# Side-chain replacements in a nanobody designed against a bacterial cytochrome c domain-containing protein

The target is a bacterial cytochrome c domain-containing protein.

Target sequence: MATAWKVGSDIDAWCTRCKMSLGHTILAMVGGRPVRVRCNTCHGEHNYRGPAGADPRKGSWEPREVRERREAKPSVTSWEALLAGKDLSRARKYSAKETYAAEEVIQHPSFGIGLVQEVRGDKIQVAFKADVKTLVHGK

Starting nanobody, numbered sequentially along the chain: QVQLAESGGGLVQPGGSLRLSCSASGGFSSILLMGWYRQAPGKQRELVASIGRLGGGITNYADSVKGRFTISRDNVEKRVYLEMNNLKPEDTAVYYCNALEKFGIYWGQGTQVTVSS

Predicted starting complex, target first:
């Protein structure tokens, strides 16, 4: 059940003062998107910045909204929603030797917890928090 | 690492209510989903309810509990709750708290809920 964010809700965001991804309270929204937040840790108020765009190693943030734009980072903006109804008790560690089906939850050492969205031959499309990856299976 | 502790289970009559609580330690702010699963004797563990970081922003309920159970999350107290109303004998199970973060899935030890006359 997807519920729109509202002013006063908590959101995972990059804290520009703490220089890390932390919980924030939404202070303002425009067009259904959060624009101002307050860090629940340092209480600093700043513009909303998503945790994925907060990699300190990058040093800069791309200015276009089309970051979303690159691969059209699609449904991963609701990764929590994708996993909310899935059976986490049956999650398995990813191995290229294993065979997977759609709707399975896997645990990848580099990409984290993901949901298998599609199976095409020896490949699977897996939604991780940051993006969708194509992985091999059944080898 | 994240450690989860459940409380609030017990024996209750049909039609009664219970409130389960789960506290998290060791990384509550990194937890993206929390939830409750249950396992009745002879059955597989099943998802009962889950809730996202934004409290009521993302919730999911099993069809068998919709309208009777309510999940909530208190990010200040670092807890998740399950309000169970109008309990039925088929709700009898061990209830497990669950937490999901980017790399990990964590489980509590379970708390018994028994609904019987």
């Amino acid at each position: 059940m997807a519920t729109a964010w509202k002013v006063g809700s908590d959101i995972d965001a990059w804290c520009t003062r703490c220089k890390m991804s932390l919980g924030h309270t939404i202070l303002a929204m425009v067009g259904g998107r959060p624009v101002r937040v307050r860090c629940n840790t340092c209480h600093g108020e700043h513009n909303y910045r998503g945790p994925a765009g907060a990699d300190p190693r990058k040093g800069s943030w791309e200015p276009r909204e089309v970051r979303e734009r690159r691969e059209a980072k699609p449904s991963v903006t609701s990764w929590e929603a994708l996993l909310a109804g899935k059976d986490l008790s049956r999650a398995r560690k990813y191995s290229a030797k294993e065979t997977y089906a759609a709707e399975e939850v896997i645990q990848h050492p580099s990409f984290g917890i993901g949901l298998v969205q599609e199976v095409r031959g020896d490949k699977i499309q897996v939604a991780f928090k940051a993006d969708v990856k194509t992985l091999v299976h059944g080898k | 690492q994240v450690q989860l502790a459940e409380s609030g289970g017990g024996l209750v009559q049909p039609g009664g209510s219970l409130r389960l609580s789960c506290s998290a330690s060791g990384g509550f702010s990194s937890i993206l989903l929390m939830g409750w699963y249950r396992q009745a004797p002879g059955k597989q563990r099943e998802l009962v309810a889950s809730i996202g970081r934004l409290g009521g922003g993302i919730t999911n309920y099993a069809d068998s509990v919709k309208g009777r159970f309510t999940i909530s999350r208190d990010n200040v107290e670092k807890r998740v709750y399950l309000e169970m109303n109008n309990l039925k004998p088929e709700d009898t199970a061990v209830y497990y708290c669950n937490a999901l973060e980017k790399f990990g899935i964590y489980w509590g030890q379970g708390t018994q809920v028994t609904v019987s006359s």

All structures and binding effects described here are computed predictions, and none has been measured.

## CDR2 and the periphery of the site

The first candidate, I58L/N98Q, is predicted to be neutral relative to the starting design, which serves as the initial reference. In the binder's CDR2, I58 rests against target helix residues E80 and A81, and leucine keeps both contacts while also reaching target A84. In CDR3, position 98 only grazes target L88, whether it is asparagine or glutamine. Both replacements conserve the chemistry of the side chain, which may be why they matter so little. Neither is retained.

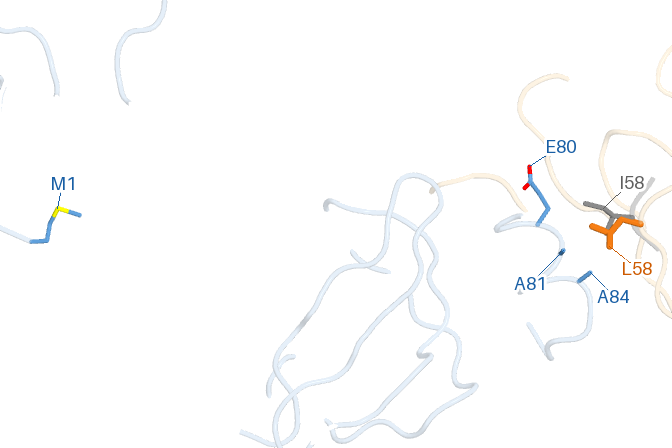
I58L is shown with target M1, E80, A81 and A84, with the old side chain in gray, the new one in orange and target residues in blue. Only one of the repeated predictions is pictured each time, with dashes for its possible hydrogen bonds; the text follows the consensus of the predictions, so the two can differ.

G56Q, also in CDR2, has no appreciable predicted effect. Neither the glycine nor the glutamine makes a persistent contact with the target, so the added amide apparently finds no partner. The reference is unchanged.

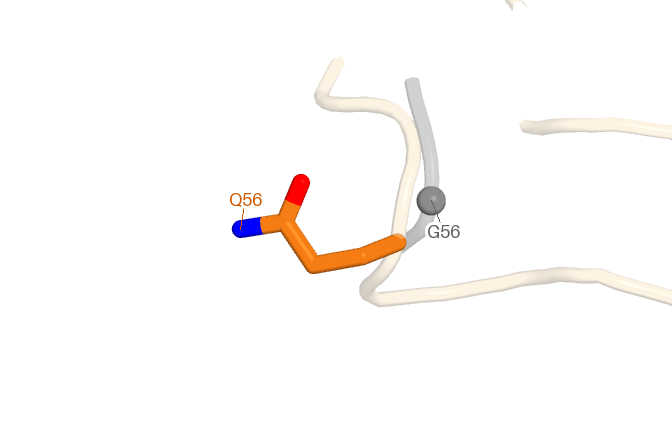
G56Q is shown with no target residue near enough to be drawn.

The pair L54R/F103L is predicted to be deleterious and is set aside. Binder position 54, in CDR2, has no stable contact before or after the replacement. In CDR3, F103 lies against target S110, F111 and G112 and forms a hydrogen bond to target Q107 through its backbone. Leucine preserves that bond but loses the packing, while framework R45 of the binder gains contacts with target S89 and R90. Removal of the flat aromatic ring is a plausible cause of the decline, although this candidate alone cannot separate the two replacements.

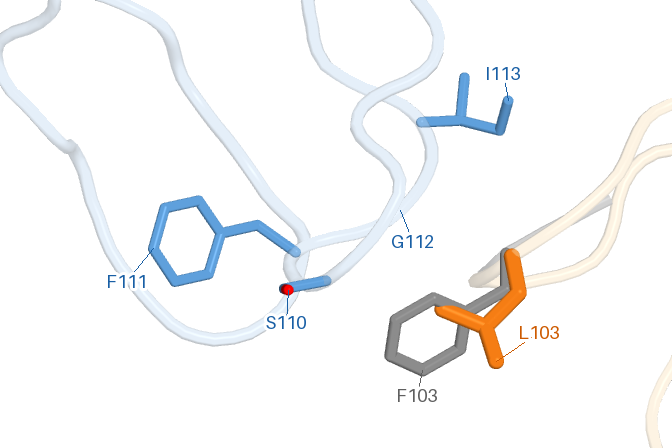
F103L is shown with target S110, F111, G112 and I113, with the old binder superposed on the new pose.

## CDR3, CDR2 and the target strand

For E101D/G104P, both in CDR3, the prediction is strongly deleterious. In the reference, binder E101 only brushes target W79 and I113, and binder G104 is similarly marginal against target Q107 and I113. The candidate yields no reliable bound pose, so its contacts cannot be assessed. Both positions adjoin binder residues 102 and 103, whose backbones form hydrogen bonds with the target strand. Proline restricts backbone geometry and lacks an amide hydrogen, so it could distort this segment, but a contribution from the shorter aspartate cannot be excluded. The candidate is discarded.

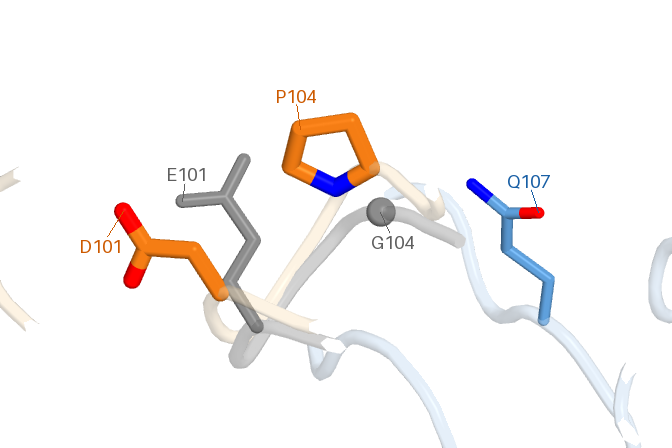
G104P and E101D are shown with target Q107.

On its own, L54R is predicted to be neutral, and it is not adopted. Like leucine, arginine at this CDR2 position forms no lasting contact with the target. The result suggests that the earlier decline with L54R/F103L comes mainly from replacing the binder's F103.

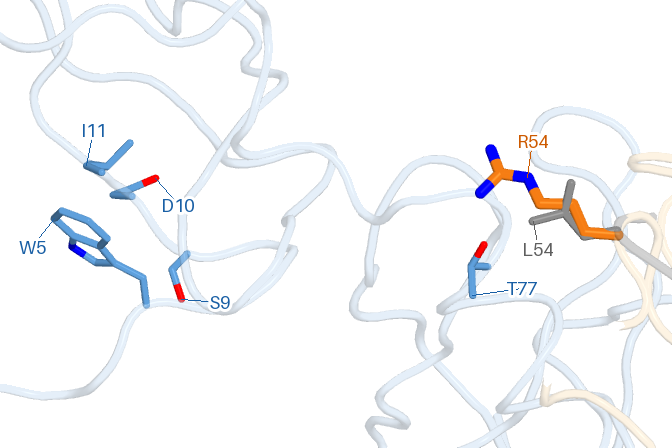
L54R is shown with target W5, S9, D10, I11 and T77.

A neutral outcome is also predicted for F103Y. The binder's tyrosine maintains the backbone hydrogen bond to target Q107 and the packing against target F111 and G112, giving up only the contact with target S110. The comparison with leucine suggests that an aromatic ring suits this surface, perhaps because it can lie flat over a glycine, where no side chain shields the backbone. The hydroxyl offers no evident advantage, and the reference keeps phenylalanine.

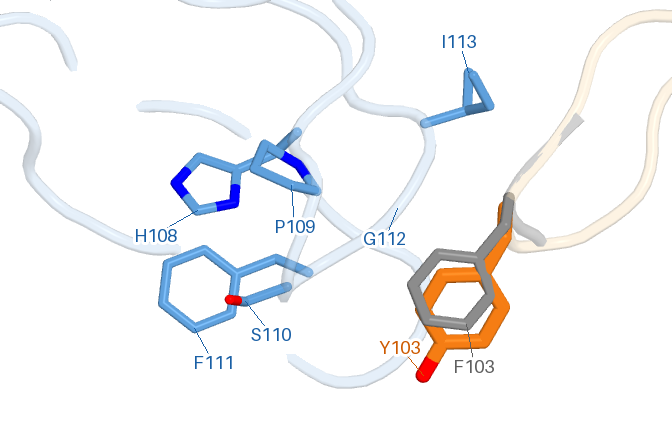
F103Y is shown with target H108, P109, S110, F111, G112 and I113.

## CDR1 and the target helix

L33G, in CDR1, is predicted to be strongly deleterious. The binder's L33 sits against E80, L83 and A84 on one face of the target helix, and glycine sustains none of these contacts. The loss extends to other binder residues, as I58 leaves target E80 and N60 leaves target G85. Leucine therefore seems both to cover a largely nonpolar patch and to help seat the neighbouring binder surface on the helix. L33 stays in the reference.

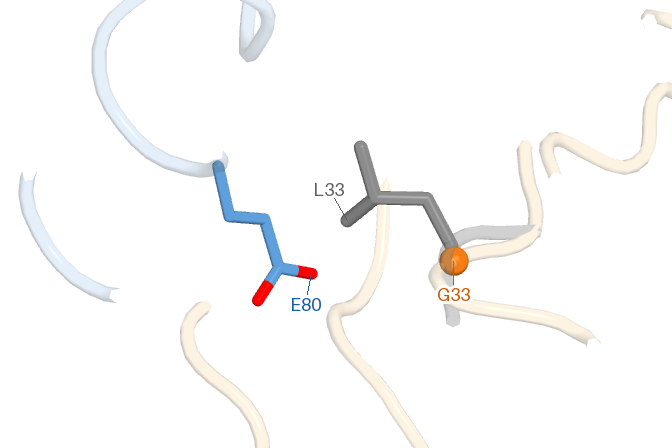
L33G is shown with target E80, with the old binder superposed on the new pose.

## CDR3 and its surroundings

The candidate K102Q/G104R is predicted to be beneficial. Like the lysine it replaces, the binder's Q102 forms a main-chain hydrogen bond with the backbone of target I113 and lies against target K129. Binder R104, like glycine, has only glancing contact with target Q107 and I113. The gains appear in the framework, where Y37 now packs against target L88 and R45 against target S89.

Glutamine removes a positive charge beside target K129, which could relieve repulsion, and replacing glycine could make the loop less flexible. Both explanations are inferences, and neither replacement is tested alone. The pair is carried forward in a new reference.

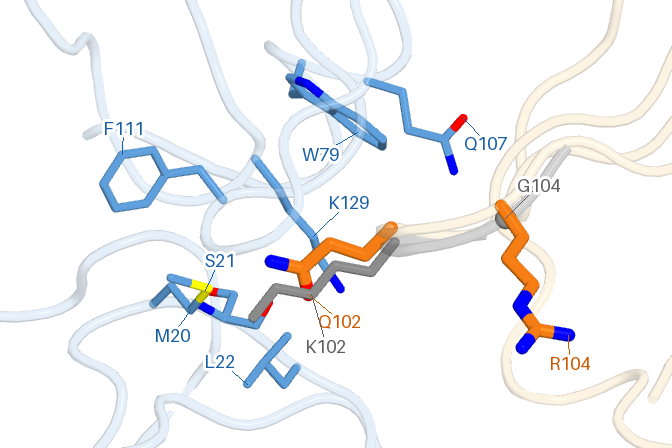
K102Q and G104R are shown with target residues including W79, Q107, F111 and K129, with the old binder superposed on the new pose.

Against this reference, I105D has a strongly deleterious predicted effect. The binder's I105, in CDR3, contacts both L88 in a target loop and I113 in the target strand. With aspartate, no dependable pose is obtained. A likely reason is that a carboxylate between these aliphatic side chains must shed water without gaining a polar partner, and it cannot reproduce the hydrophobic packing of isoleucine. The replacement is rejected.

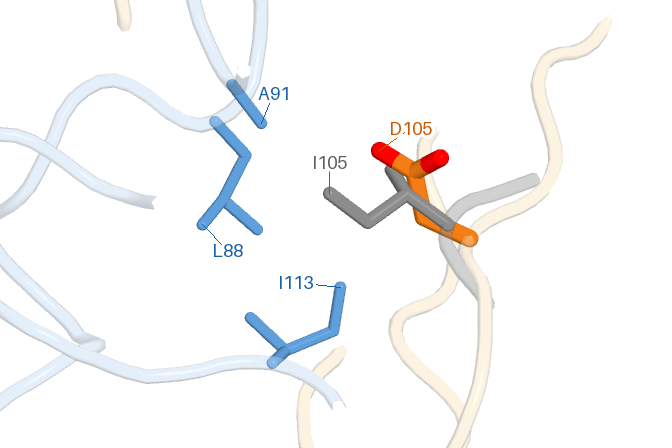
I105D is shown with target L88, A91 and I113, with the candidate superposed on the pose of the earlier design.

## CDR2 at the target helix

S50P/F103L is predicted to be strongly deleterious and is not pursued. In CDR2, the binder's S50 touches target A84 and forms a hydrogen bond to its backbone. Proline still touches A84 but cannot donate that bond. In CDR3, leucine at position 103 again keeps the backbone bond to target Q107 while losing the packing on target S110, F111 and G112. The pose shifts, and binder N60 separates from target A84. The decline exceeds that of L54R/F103L, which hints at an added cost from proline, although the two candidates start from different references.

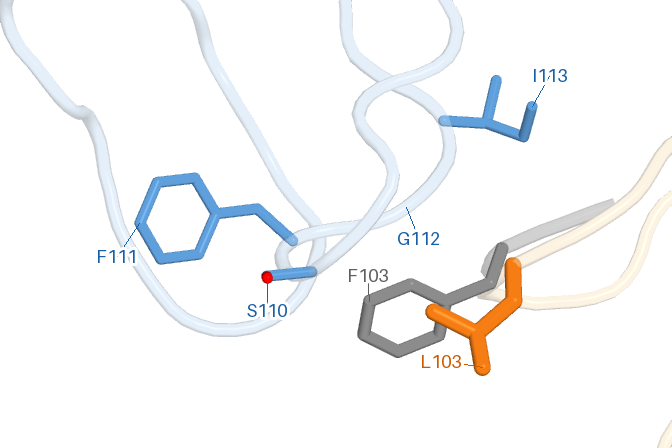
F103L is shown with target S110, F111, G112 and I113, with the old binder superposed on the new pose.

The prediction for R53Y, in CDR2, is deleterious. The binder's R53 makes only slight contact with target E80, and tyrosine makes no consistent contact at all. Elsewhere in the binder, I58 loses target A81 and L100 loses target L88. The direct contacts explain little here, but arginine may provide a longer-range attraction to the acidic E80 that an uncharged ring cannot. Arginine is kept.

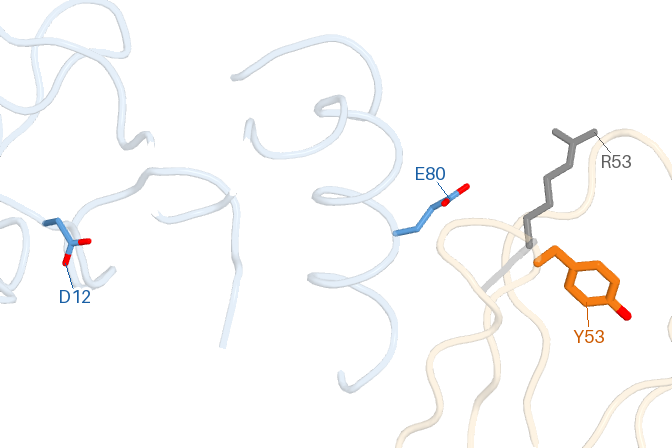
R53Y is shown with target D12 and E80.

Introducing S50L/G52I into CDR2 is predicted to be deleterious. The binder's L50 contacts target A84 but lacks the hydrogen bond made by serine. At binder position 52, a light contact with target E80 gives way to equally light contacts with target A81 and A84.

The surrounding interface rearranges. Binder I58 exchanges target A81 for target M20, and binder N60 gains a hydrogen bond to the backbone of target A84. Meanwhile, framework Y37 loses its bond to the backbone of target K86, and framework L47 loses contact with target G85. Two larger side chains may crowd the end of the helix, though their separate effects are unresolved. The reference stands.

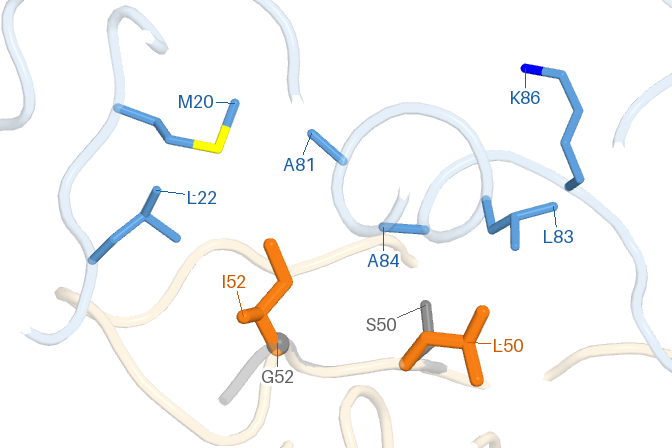
S50L and G52I are shown with target M20, L22, A81, L83, A84 and K86, with the old binder superposed on the new pose.

## CDR3 and CDR1 around target W79

Q102W is predicted to be deleterious. At this CDR3 position, tryptophan preserves glutamine's main-chain bond to target I113 and its contact with target K129. It also reaches target T41, C42 and W79 and forms a hydrogen bond to the backbone of target F111. However, binder L32 loses contact with target K129, and binder S50 loses its bond to target A84. The bulky indole may gain its contacts by unsettling the fit elsewhere, so a larger local footprint need not improve a design. Glutamine remains.

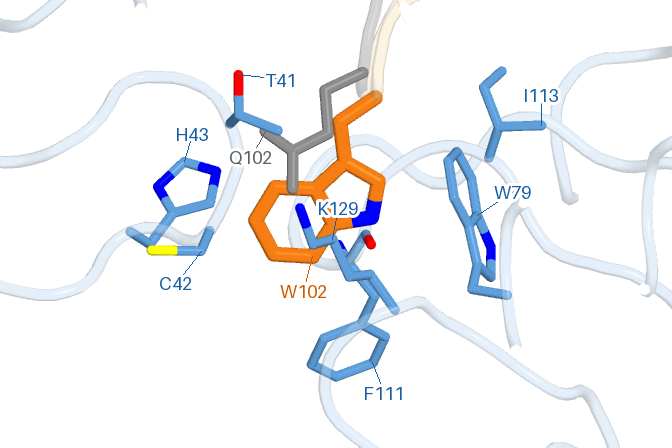
Q102W is shown with target T41, C42, H43, W79, F111, I113 and K129.

In CDR1, L32Y is predicted to be beneficial. Leucine and tyrosine contact the same target residues: V76, W79 and E80 of the helix, together with K129. Elsewhere, the backbone of binder R53 gains a hydrogen bond to target E80, while binder Y37 loses its packing on target L88 and binder L100 loses target L83 and L88. These mixed changes do not fully explain the improvement. The broader ring may cover W79 and the aliphatic parts of E80 and K129 more closely, with a hydroxyl that suits their charged ends. This candidate becomes the reference.

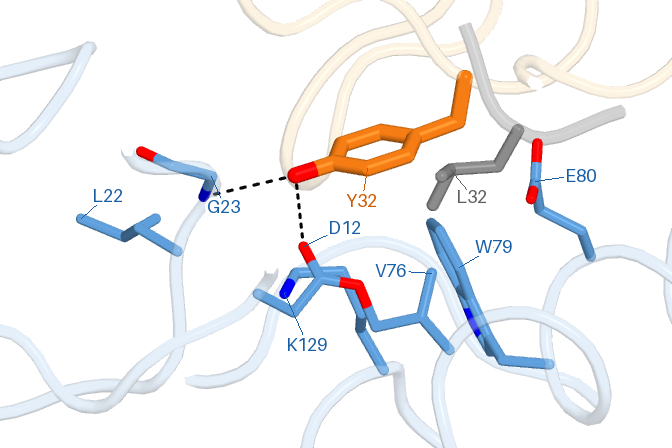
L32Y is shown with target residues including V76, W79, E80 and K129.

L100M, in CDR3, is neutral by prediction. The binder's L100 contacts target W79 and I113, and the longer, more flexible methionine additionally reaches target L83 and L88. At the same time, binder F103 loses its backbone hydrogen bond to target Q107. The gain and loss may offset each other, and either nonpolar side chain appears to suit this hydrophobic cluster. Leucine is retained.

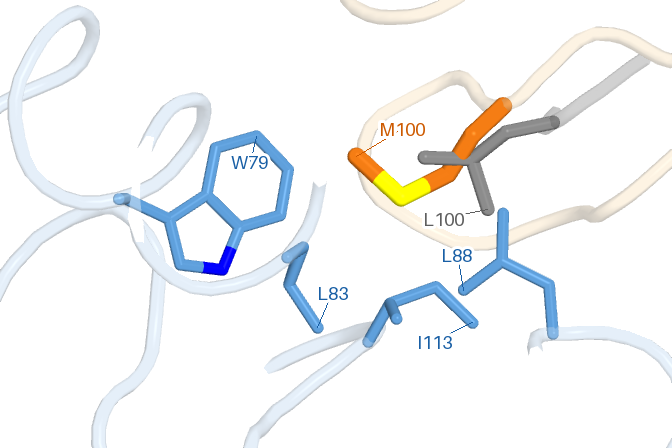
L100M is shown with target W79, L83, L88 and I113.

The CDR3 pair E101T/F103Y is predicted to be neutral and is not carried forward. Threonine, like glutamate, only skims target W79 and I113. Tyrosine keeps the backbone bond to target Q107 and the packing on target F111 and G112, but loses target P109 and S110. The pose shifts, with binder Y32 gaining a hydrogen bond to target K129, binder Y37 regaining target L88 and binder L100 regaining target L83. The outcome agrees with that of F103Y alone and suggests that the charge at binder position 101 is dispensable.

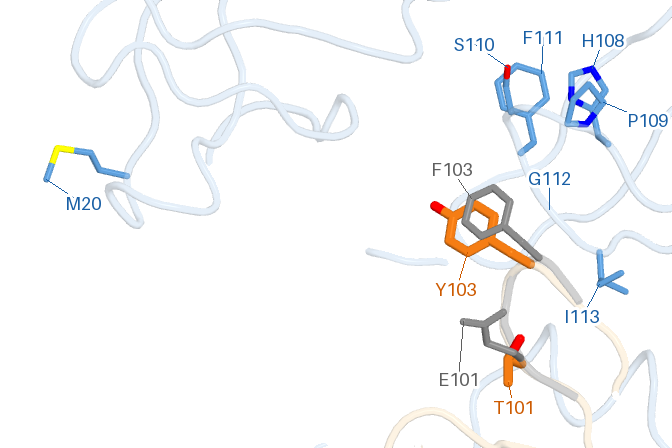
F103Y and E101T are shown with target residues including P109, S110, F111, G112 and I113.

## The resulting interface

The best design carries L32Y/K102Q/G104R. It is predicted to be a large improvement on the starting nanobody, and its interface is modelled with confidence.

Final nanobody sequence: QVQLAESGGGLVQPGGSLRLSCSASGGFSSIYLMGWYRQAPGKQRELVASIGRLGGGITNYADSVKGRFTISRDNVEKRVYLEMNNLKPEDTAVYYCNALEQFRIYWGQGTQVTVSS

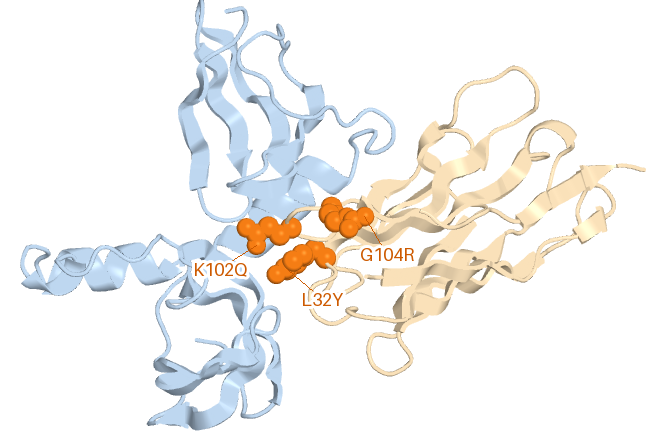
The whole final complex is shown with the target in pale blue, the binder in pale orange and the side chains that differ from the start as orange spheres.

On the target helix, from V76 to A84, the predictions favor tyrosine over leucine at binder position 32 and a substantial nonpolar side chain at 33. Leucine or methionine serves at binder position 100 against target W79 and I113, and isoleucine or leucine at 58. Arginine is preferred to tyrosine at binder position 53, which in the final model contacts the acidic target residues D10 and E80. The small residues S50 and G52 appear best left in the binder, with serine bonding to the backbone of target A84, although the evidence comes from paired replacements.

Along the target strand, the predictions favor backbone hydrogen bonds from binder positions 102 and 103, an aromatic ring at 103 against target F111 and G112, and hydrophobic I105 between target L88 and I113. Binder Q102 and R104 are supported as a pair. Framework residues Y37, Q44, L47, N60 and W107 complete the modelled interface along the target segment from A84 to R90, but their side-chain preferences are untested. The replacements tried at binder positions 54 and 56, which lack stable contacts, bring no predicted gain.

The predictions argue against glycine at binder position 33, aspartate at 105, tryptophan at 102 and leucine at 103. They also disfavor both combinations that introduce proline, at 50 or 104, and the joint enlargement of 50 and 52.